Mutating an antibody Fv against an XRE-family DNA-binding regulator

The target is a DNA-binding transcriptional regulator with an XRE-family HTH domain, from Clostridiaceae: MTIVAKNENLRAARLRSGMSIRMLSKTAGLSTATVSKIENKKSMPNPSTAKKICEALNSDFDNLFEITESGKGV

The starting Fv, with VH and VL each numbered sequentially: VH: DVQLVESGGGLVQPGGSRKLSCAASGFTFSSYDMHWVRQAPEKGLEWVAYINKIGNIKYYADTVKGRFTISRDNPKNTLFLQMTSLRSEDTAMYYCAREYYSREYLTFYMDVWGAGTTVTVSS VL: DIQLTQSPASLAVSLGQRVTISCRASESLSLYGNNFLQWYQQKPGQPPKLLIYAASVLESGVPARFSGSGSGTDFSLNIHPVEEDDIAMYFCQQDDVLPWTFGGGTKLEIK

Here is the predicted structure of the unmutated complex.
Amino acid sequence: MTIVAKNENLRAARLRSGMSIRMLSKTAGLSTATVSKIENKKSMPNPSTAKKICEALNSDFDNLFEITESGKGV
Amino acid sequence: DVQLVESGGGLVQPGGSRKLSCAASGFTFSSYDMHWVRQAPEKGLEWVAYINKIGNIKYYADTVKGRFTISRDNPKNTLFLQMTSLRSEDTAMYYCAREYYSREYLTFYMDVWGAGTTVTVSS
Amino acid sequence: DIQLTQSPASLAVSLGQRVTISCRASESLSLYGNNFLQWYQQKPGQPPKLLIYAASVLESGVPARFSGSGSGTDFSLNIHPVEEDDIAMYFCQQDDVLPWTFGGGTKLEIK
Repeated sequence: MTIVAKNENLRAARLRSGMSIRMLSKTAGLSTATVSKIENKKSMPNPSTAKKICEALNSDFDNLFEITESGKGV
Repeated sequence: DVQLVESGGGLVQPGGSRKLSCAASGFTFSSYDMHWVRQAPEKGLEWVAYINKIGNIKYYADTVKGRFTISRDNPKNTLFLQMTSLRSEDTAMYYCAREYYSREYLTFYMDVWGAGTTVTVSS
Repeated sequence: DIQLTQSPASLAVSLGQRVTISCRASESLSLYGNNFLQWYQQKPGQPPKLLIYAASVLESGVPARFSGSGSGTDFSLNIHPVEEDDIAMYFCQQDDVLPWTFGGGTKLEIK
């Protein structure tokens, strides 16, 4: 099982919060590359990384992410 | 004039406690994230703690985690660092610093620094 | 944590010469053409002062004889021509991820 971002929802949540990728990265305690790759579906977050992003955006997991059975999406 | 003034330093015994203050003036304090940075005698700079402008997000260096608490009082334009369980290696000049974010270059940096306050931990 | 290694630890040069200070990061500080590195100057008895942000952008009021360059893991601060006012410690600092870290510093003296 893997976690993948709902990239349009994630981007929209970040933009509605008034955050650049850099601001989200600092708020979440993550590197800028990590957040950028997750938002653009170039990397799959581990559970702690997904939690940090959800907390930084004050949003539920299911709004921003989904769990898939394969390592490469649905 | 944009200014940061630290106070509250001094001599303290190992295991003791001390609360540092940083008074801000000349800018809207509540609009800025803030940092504490320290410098041991004749040594380099060490980042210590961060607090966001609202005060609900805080990060600490591993060397101080669990012993130091950063806080702010926005109506009073004041930043604090509560230090407990002090050790000799905490002896340093402590600076508060204002963070600025450049949207053009996507970088954070400390653009305004106070003059510092010295904490000396010795028996 | 991202470690920053500065070199040299100290140097002495004649007035008017060129100084280059190196900062090497343990991980890349570059993403999409942005560099997450600053340079600070600390004169004796004073707090640090920002000189350069984003590796190469001069802070307001900083003389054009200061310049920064580099990307990835390798960055440089250049001073040319060196003046007496430049006697100081110089520190690099990364802002990619907390904890923010500084290089060990470089002491510049005029001989």

All structures and binding effects here are computed predictions that only experiments could confirm.

Step 1. Problem: Could you tell me whether VH T107→S improves predicted affinity for the target? Solution: No, it holds about steady. Threonine and serine at this CDR-H3 position both only graze target R22, so the lost methyl group probably contributes little. The starting Fv remains the working design.

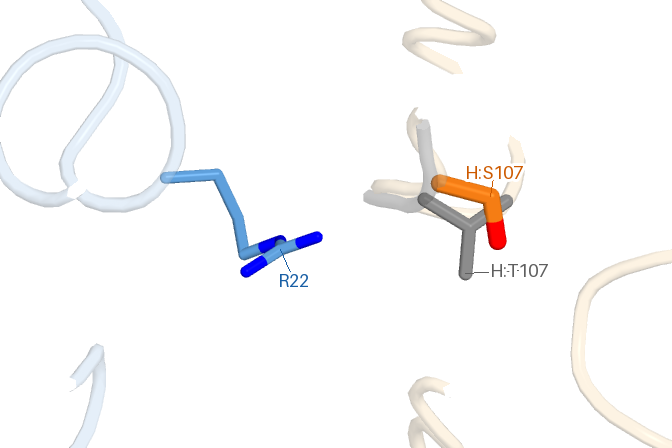
VH T107→S beside target R22, with the old side chain gray, the new one orange and the target blue. The close-ups each come from a single predicted structure, whose polar contacts are dashed; the description keeps to bonds found in a majority of the models.

Step 2. Problem: Relative to the working design, is VH Y50→N + VH Y59→N + VL F36→H predicted to bind more tightly or more loosely? Solution: Far more loosely, with no reliable binding pose. In CDR-H2, VH Y50 packs against target K26, while VH Y59 hydrogen-bonds to the backbone of target T27 and G29. VL F36 lies against target R22 and T32. Smaller, polar replacements probably cannot cover these surfaces, though no single mutation can be blamed.

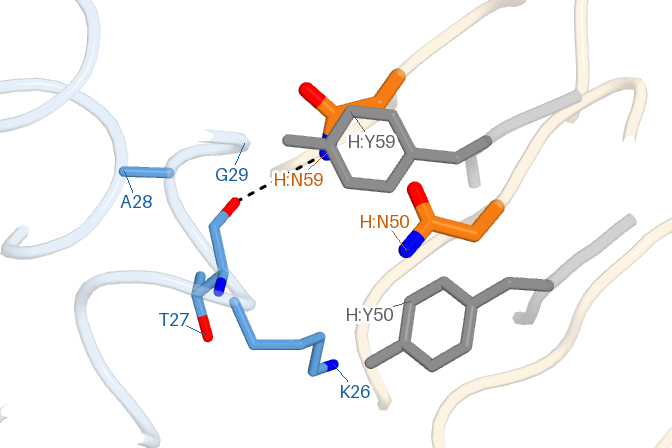
VH Y50→N + VH Y59→N with target K26, T27, A28 and G29.

Step 3. Problem: Is the VL L31→D variant expected to hold onto the target as well as before? Solution: No, far less well, and its placement becomes uncertain. This CDR-L1 leucine rests on helical target residues T32 and A33. Aspartate offers less nonpolar surface and brings a charge that is probably costly to shield from water there.

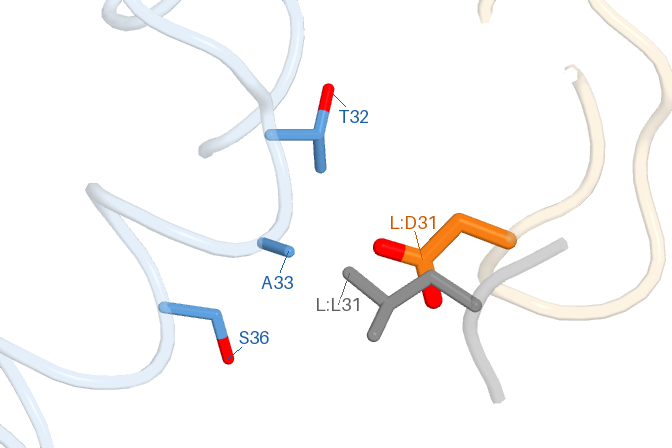
VL L31→D with target T32, A33 and S36.

Step 4. Problem: Categorise the predicted effect of VL L98→F: affinity-enhancing, affinity-reducing or affinity-neutral. Solution: Strongly affinity-enhancing. The CDR-L3 leucine hardly reaches target K26, whereas phenylalanine packs against it. A lysine's long hydrocarbon stem suits an aromatic neighbour, which plausibly outweighs the loss of VL D96's backbone hydrogen bond to target R22. VL F98 joins the working design.

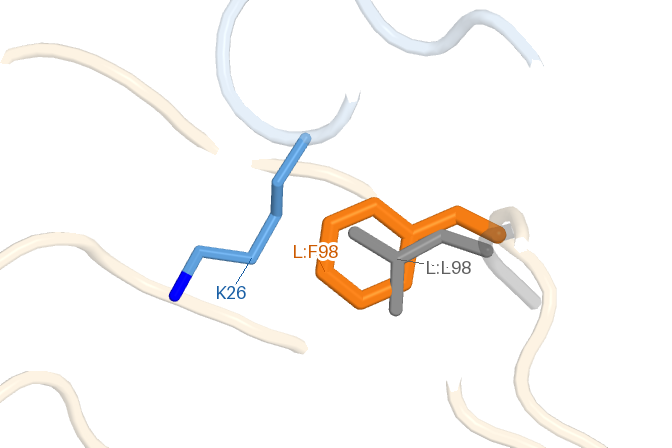
VL L98→F beside target K26.

Step 5. Problem: Is the Fv predicted to be a worse binder after VH L106→I? Solution: Yes, it is worse. This CDR-H3 position keeps its backbone hydrogen bond to target R22 and even adds packing there, so the contacts do not explain the drop. Isoleucine's branching next to the backbone may strain the loop. Leucine stays.

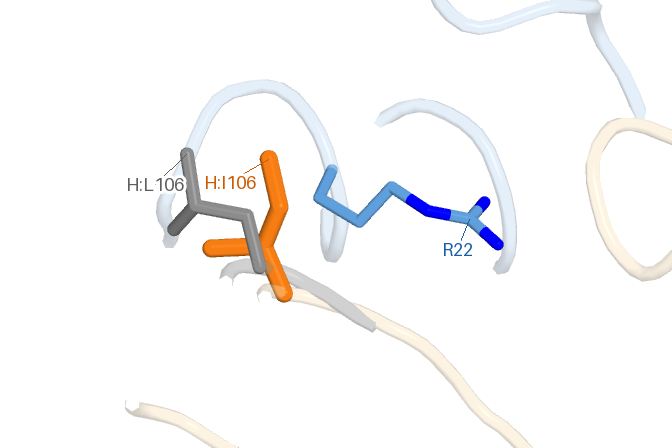
VH L106→I beside target R22.

Step 6. Problem: Could you tell me whether VH L106→Q improves predicted affinity? Solution: No, it is essentially unchanged. Like isoleucine, glutamine keeps the backbone hydrogen bond and packs on target R22, but it has no branch next to the backbone. Shape may matter more than polarity here. The working design retains leucine.

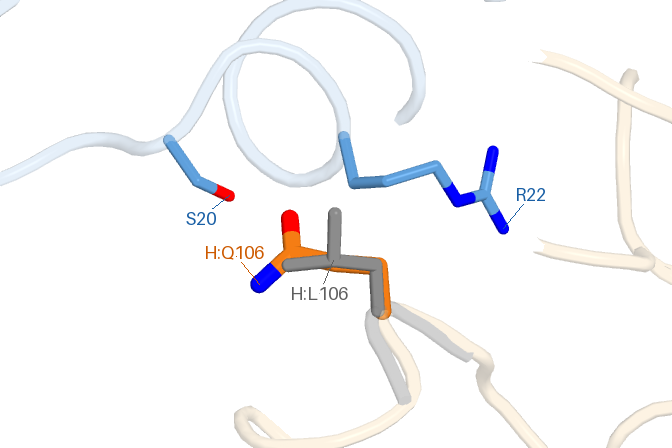
VH L106→Q with target S20 and R22.

Step 7. Problem: Is VL V97→G a tighter or a looser binder than the working design in the model? Solution: Much looser. The CDR-L3 valine sits against target loop residues L30 and S31, while glycine makes no lasting contact. Removing the side chain probably leaves a gap and may also make CDR-L3 more flexible.

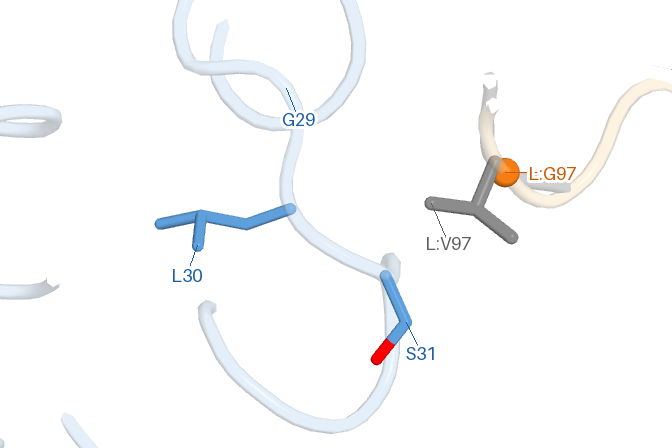
VL V97→G with target G29, L30 and S31.

Step 8. Problem: Is VH D33→V + VH Y101→K + VL F36→I expected to hold on as well as the working design? Solution: No, far less well, and no dependable pose emerges. VH D33 in CDR-H1 forms a salt bridge with target K26, which valine cannot do. VH Y101 in CDR-H3 hydrogen-bonds to target S20 and packs on R22 and M23, so lysine would bring like charges together. Isoleucine removes the VL ring beside target R22 and T32. Any of these could contribute.

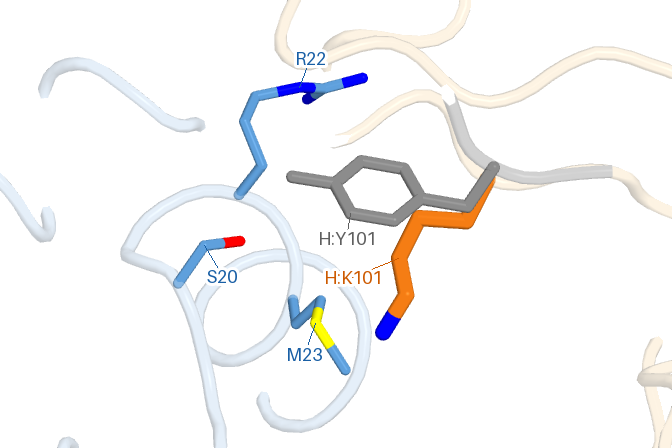
VH Y101→K, laid onto the earlier design's pose, with target S20, R22 and M23.

Step 9. Problem: Categorise VH D33→Q + VH E99→Q + VH Y101→M as predicted to enhance, reduce or preserve affinity. Solution: Strongly affinity-reducing, with no trustworthy pose. VH D33 and E99 both pair with the charge of target K26, and neutral glutamines cannot form those salt bridges. Methionine also lacks the hydroxyl that tyrosine offers target S20. Losing charge pairing is a plausible cause, but it is not tested separately.

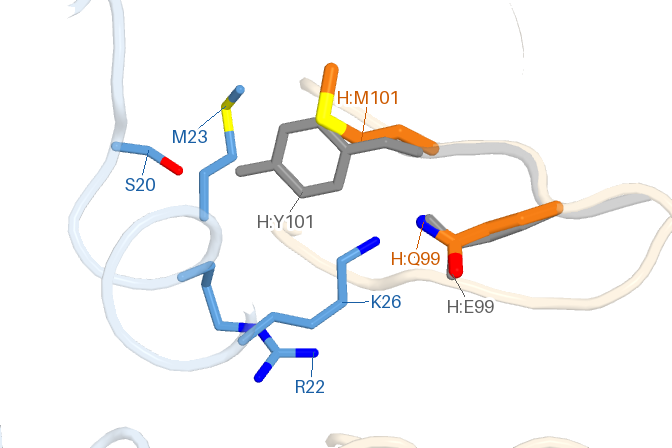
VH E99→Q + VH Y101→M, laid onto the earlier design's pose, with target S20, R22, M23 and K26.

Step 10. Problem: Does VH I57→F make the Fv a worse binder in the prediction? Solution: No, it binds better. The CDR-H2 isoleucine packs only on target T27. Phenylalanine keeps that contact and extends to E55 and A56 on another target helix, so the gain probably comes from covering more surface. VH F57 is carried forward.

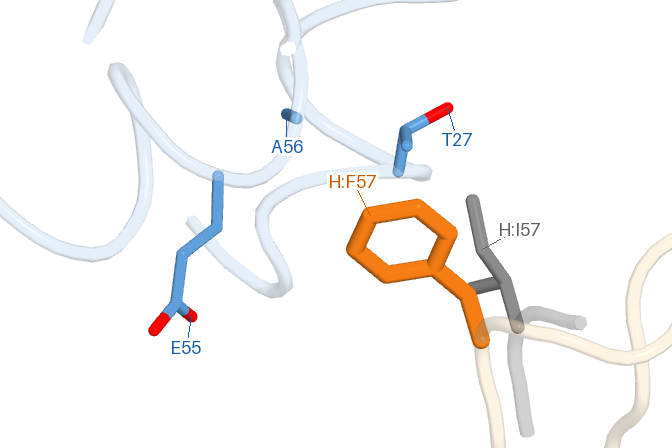
VH I57→F with target T27, E55 and A56.

Step 11. Problem: Could you tell me whether VH E99→D + VH L106→Q + VL Y32→D improves predicted affinity? Solution: Yes, it improves. The shorter VH D99 keeps the salt bridge to target K26 but gives up packing against it. VH Q106 keeps its backbone hydrogen bond and adds packing on target R22, although this mutation was neutral alone in step 6. In CDR-L1, VL Y32 only brushes target S36 and K42, and aspartate has no stable contact. The contacts do not single out a cause, and all three enter the working design.

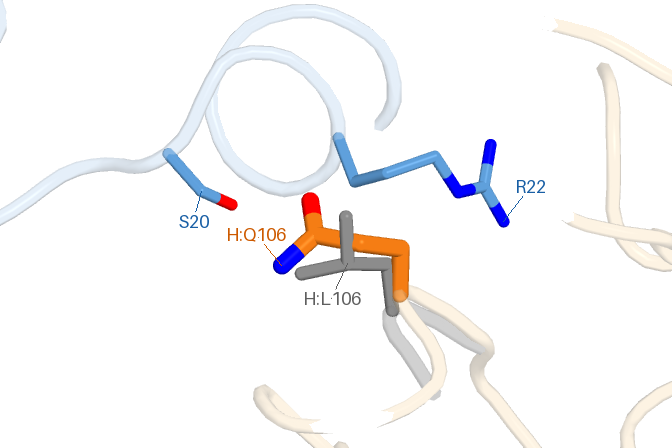
VH L106→Q with target S20 and R22.

Step 12. Problem: Relative to the working design, is VL L31→S predicted to be tighter or looser? Solution: Far looser. Leucine packs on target T32, which serine scarcely reaches, and VL D96 regaining its backbone hydrogen bond to target R22 does not compensate. Together with step 3, this suggests that the position needs nonpolar bulk, since even an uncharged polar replacement fares badly.

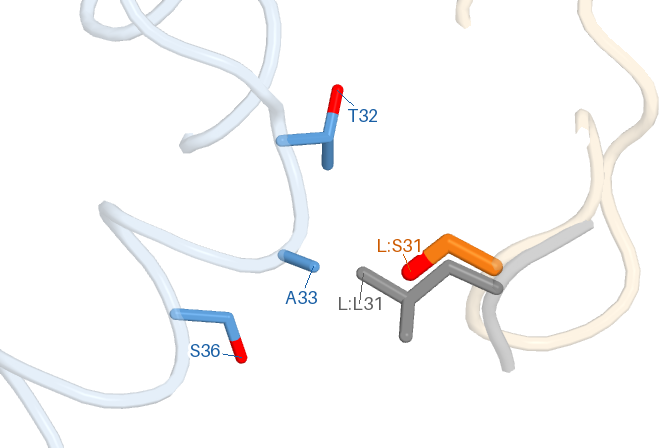
VL L31→S with target T32, A33 and S36.

Step 13. Problem: Is VH Y101→N + VH F108→E + VL W100→Q expected to hold onto the target as well as before? Solution: No, far less well, and the model cannot place it with confidence. VH Y101 and F108 both cover target R22 and M23, with F108 also against K26, which VL W100 lightly touches. Glutamate might seem suited to this basic patch, but replacing all these rings with polar groups probably sacrifices too much packing.

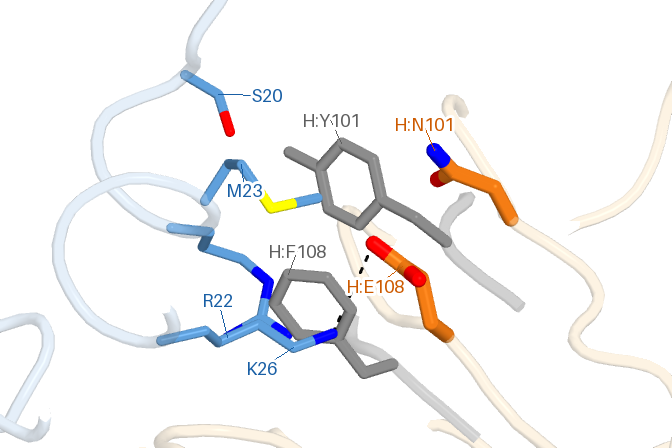
VH Y101→N + VH F108→E with target S20, R22, M23 and K26.

Step 14. Problem: Categorise the computed effect of VH Y59→H + VH Y101→E + VH F108→Y: affinity-enhancing, affinity-reducing or affinity-neutral. Solution: Affinity-reducing. VH Y59 hydrogen-bonds to the backbone of target T27, A28 and G29 and packs on G29, whereas histidine keeps only the T27 bond. VH E101 loses tyrosine's hydrogen bond and packing, merely skimming target S20 and M23. VH Y108 still packs on target R22 and K26 but trades M23 packing for a hydrogen bond to its backbone. VL D96 also loses its salt bridge to target R22. The combined losses seem to outweigh the new bond.

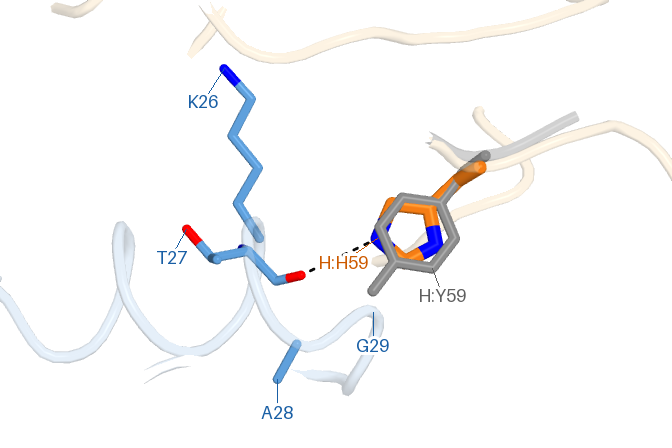
VH Y59→H with target K26, T27, A28 and G29.

Step 15. Problem: Is the Fv predicted to bind worse after VH F57→N + VH Y59→E + VL D96→A? Solution: Yes, far worse, with no convincing pose. The VH mutations remove the rings covering target T27, G29, E55 and A56, and glutamate cannot donate a hydrogen bond to backbone carbonyls as tyrosine can. VL D96 pairs with target R22, packs on S31 and hydrogen-bonds to T32, and alanine lacks its carboxylate. Their separate costs are unknown.

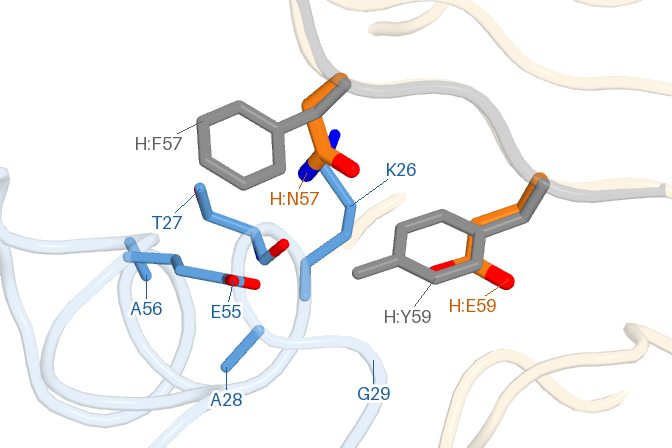
VH F57→N + VH Y59→E, laid onto the earlier design's pose, with target K26, T27, A28, G29, E55 and A56.

Step 16. Problem: Could you tell me whether VH R103→E + VH M110→F + VL N34→D improves predicted affinity? Solution: Yes, it improves. VH R103 in CDR-H3 only grazes target G18, S20 and M23, and its replacement makes no persistent contact. Neither do VH position 110 and VL position 34, before or after mutation. Elsewhere, VL W100 now packs on target K26. Added negative charge may suit the basic target, or the loops may settle differently, but no mutation is isolated. All three are kept.

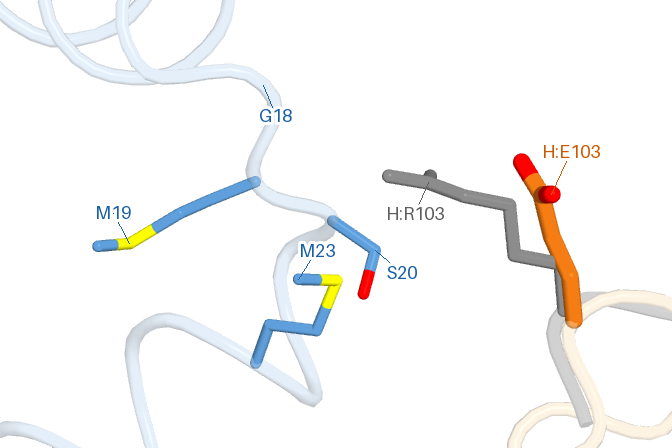
VH R103→E with target G18, M19, S20 and M23.

The best design overall combines VH I57→F + E99→D + R103→E + L106→Q + M110→F with VL Y32→D + N34→D + L98→F. It has a confidently modelled interface and is predicted to bind far better than the starting Fv.

Its sequence is: VH: DVQLVESGGGLVQPGGSRKLSCAASGFTFSSYDMHWVRQAPEKGLEWVAYINKIGNFKYYADTVKGRFTISRDNPKNTLFLQMTSLRSEDTAMYYCARDYYSEEYQTFYFDVWGAGTTVTVSS VL: DIQLTQSPASLAVSLGQRVTISCRASESLSLDGDNFLQWYQQKPGQPPKLLIYAASVLESGVPARFSGSGSGTDFSLNIHPVEEDDIAMYFCQQDDVFPWTFGGGTKLEIK

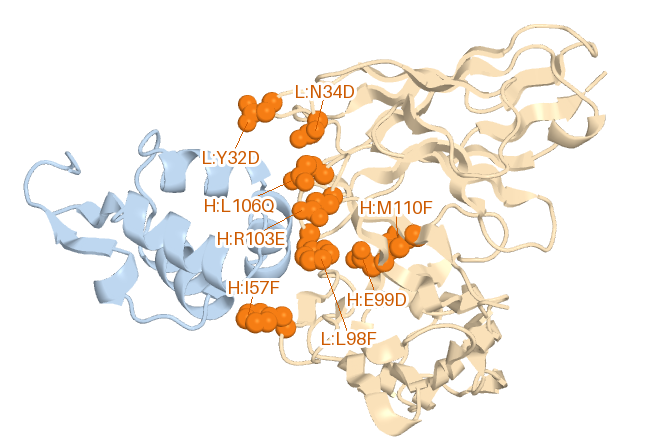
The whole final complex, with the target pale blue, the binder pale orange and side chains that differ from the start as orange spheres.

The predictions favor surrounding target K26 and R22 with both acids and aromatic rings. For K26, the acids are VH D33 and D99, and the rings are VH Y50 and F108 and VL F98 and W100. For R22, they are VL D95 and D96, alongside VH Y101 and F108 and VL F36. Much of this evidence comes from modelled contacts and grouped mutations.

Single mutations give the clearest support to phenylalanine at VL 98 and VH 57, leucine at VL 31 against target T32, and valine at VL 97 against target L30 and S31. Tyrosine appears to suit VH 59 and 101, where it both packs and hydrogen-bonds. VH 106 accepts leucine or glutamine, and VH 107 threonine or serine.

The predictions argue against isoleucine at VH 106, neutralising the salt-bridging acids, and exchanging packing residues for small or polar ones. Extra negative charge appears acceptable at the margins of the interface, but not in place of a side chain that packs against the target.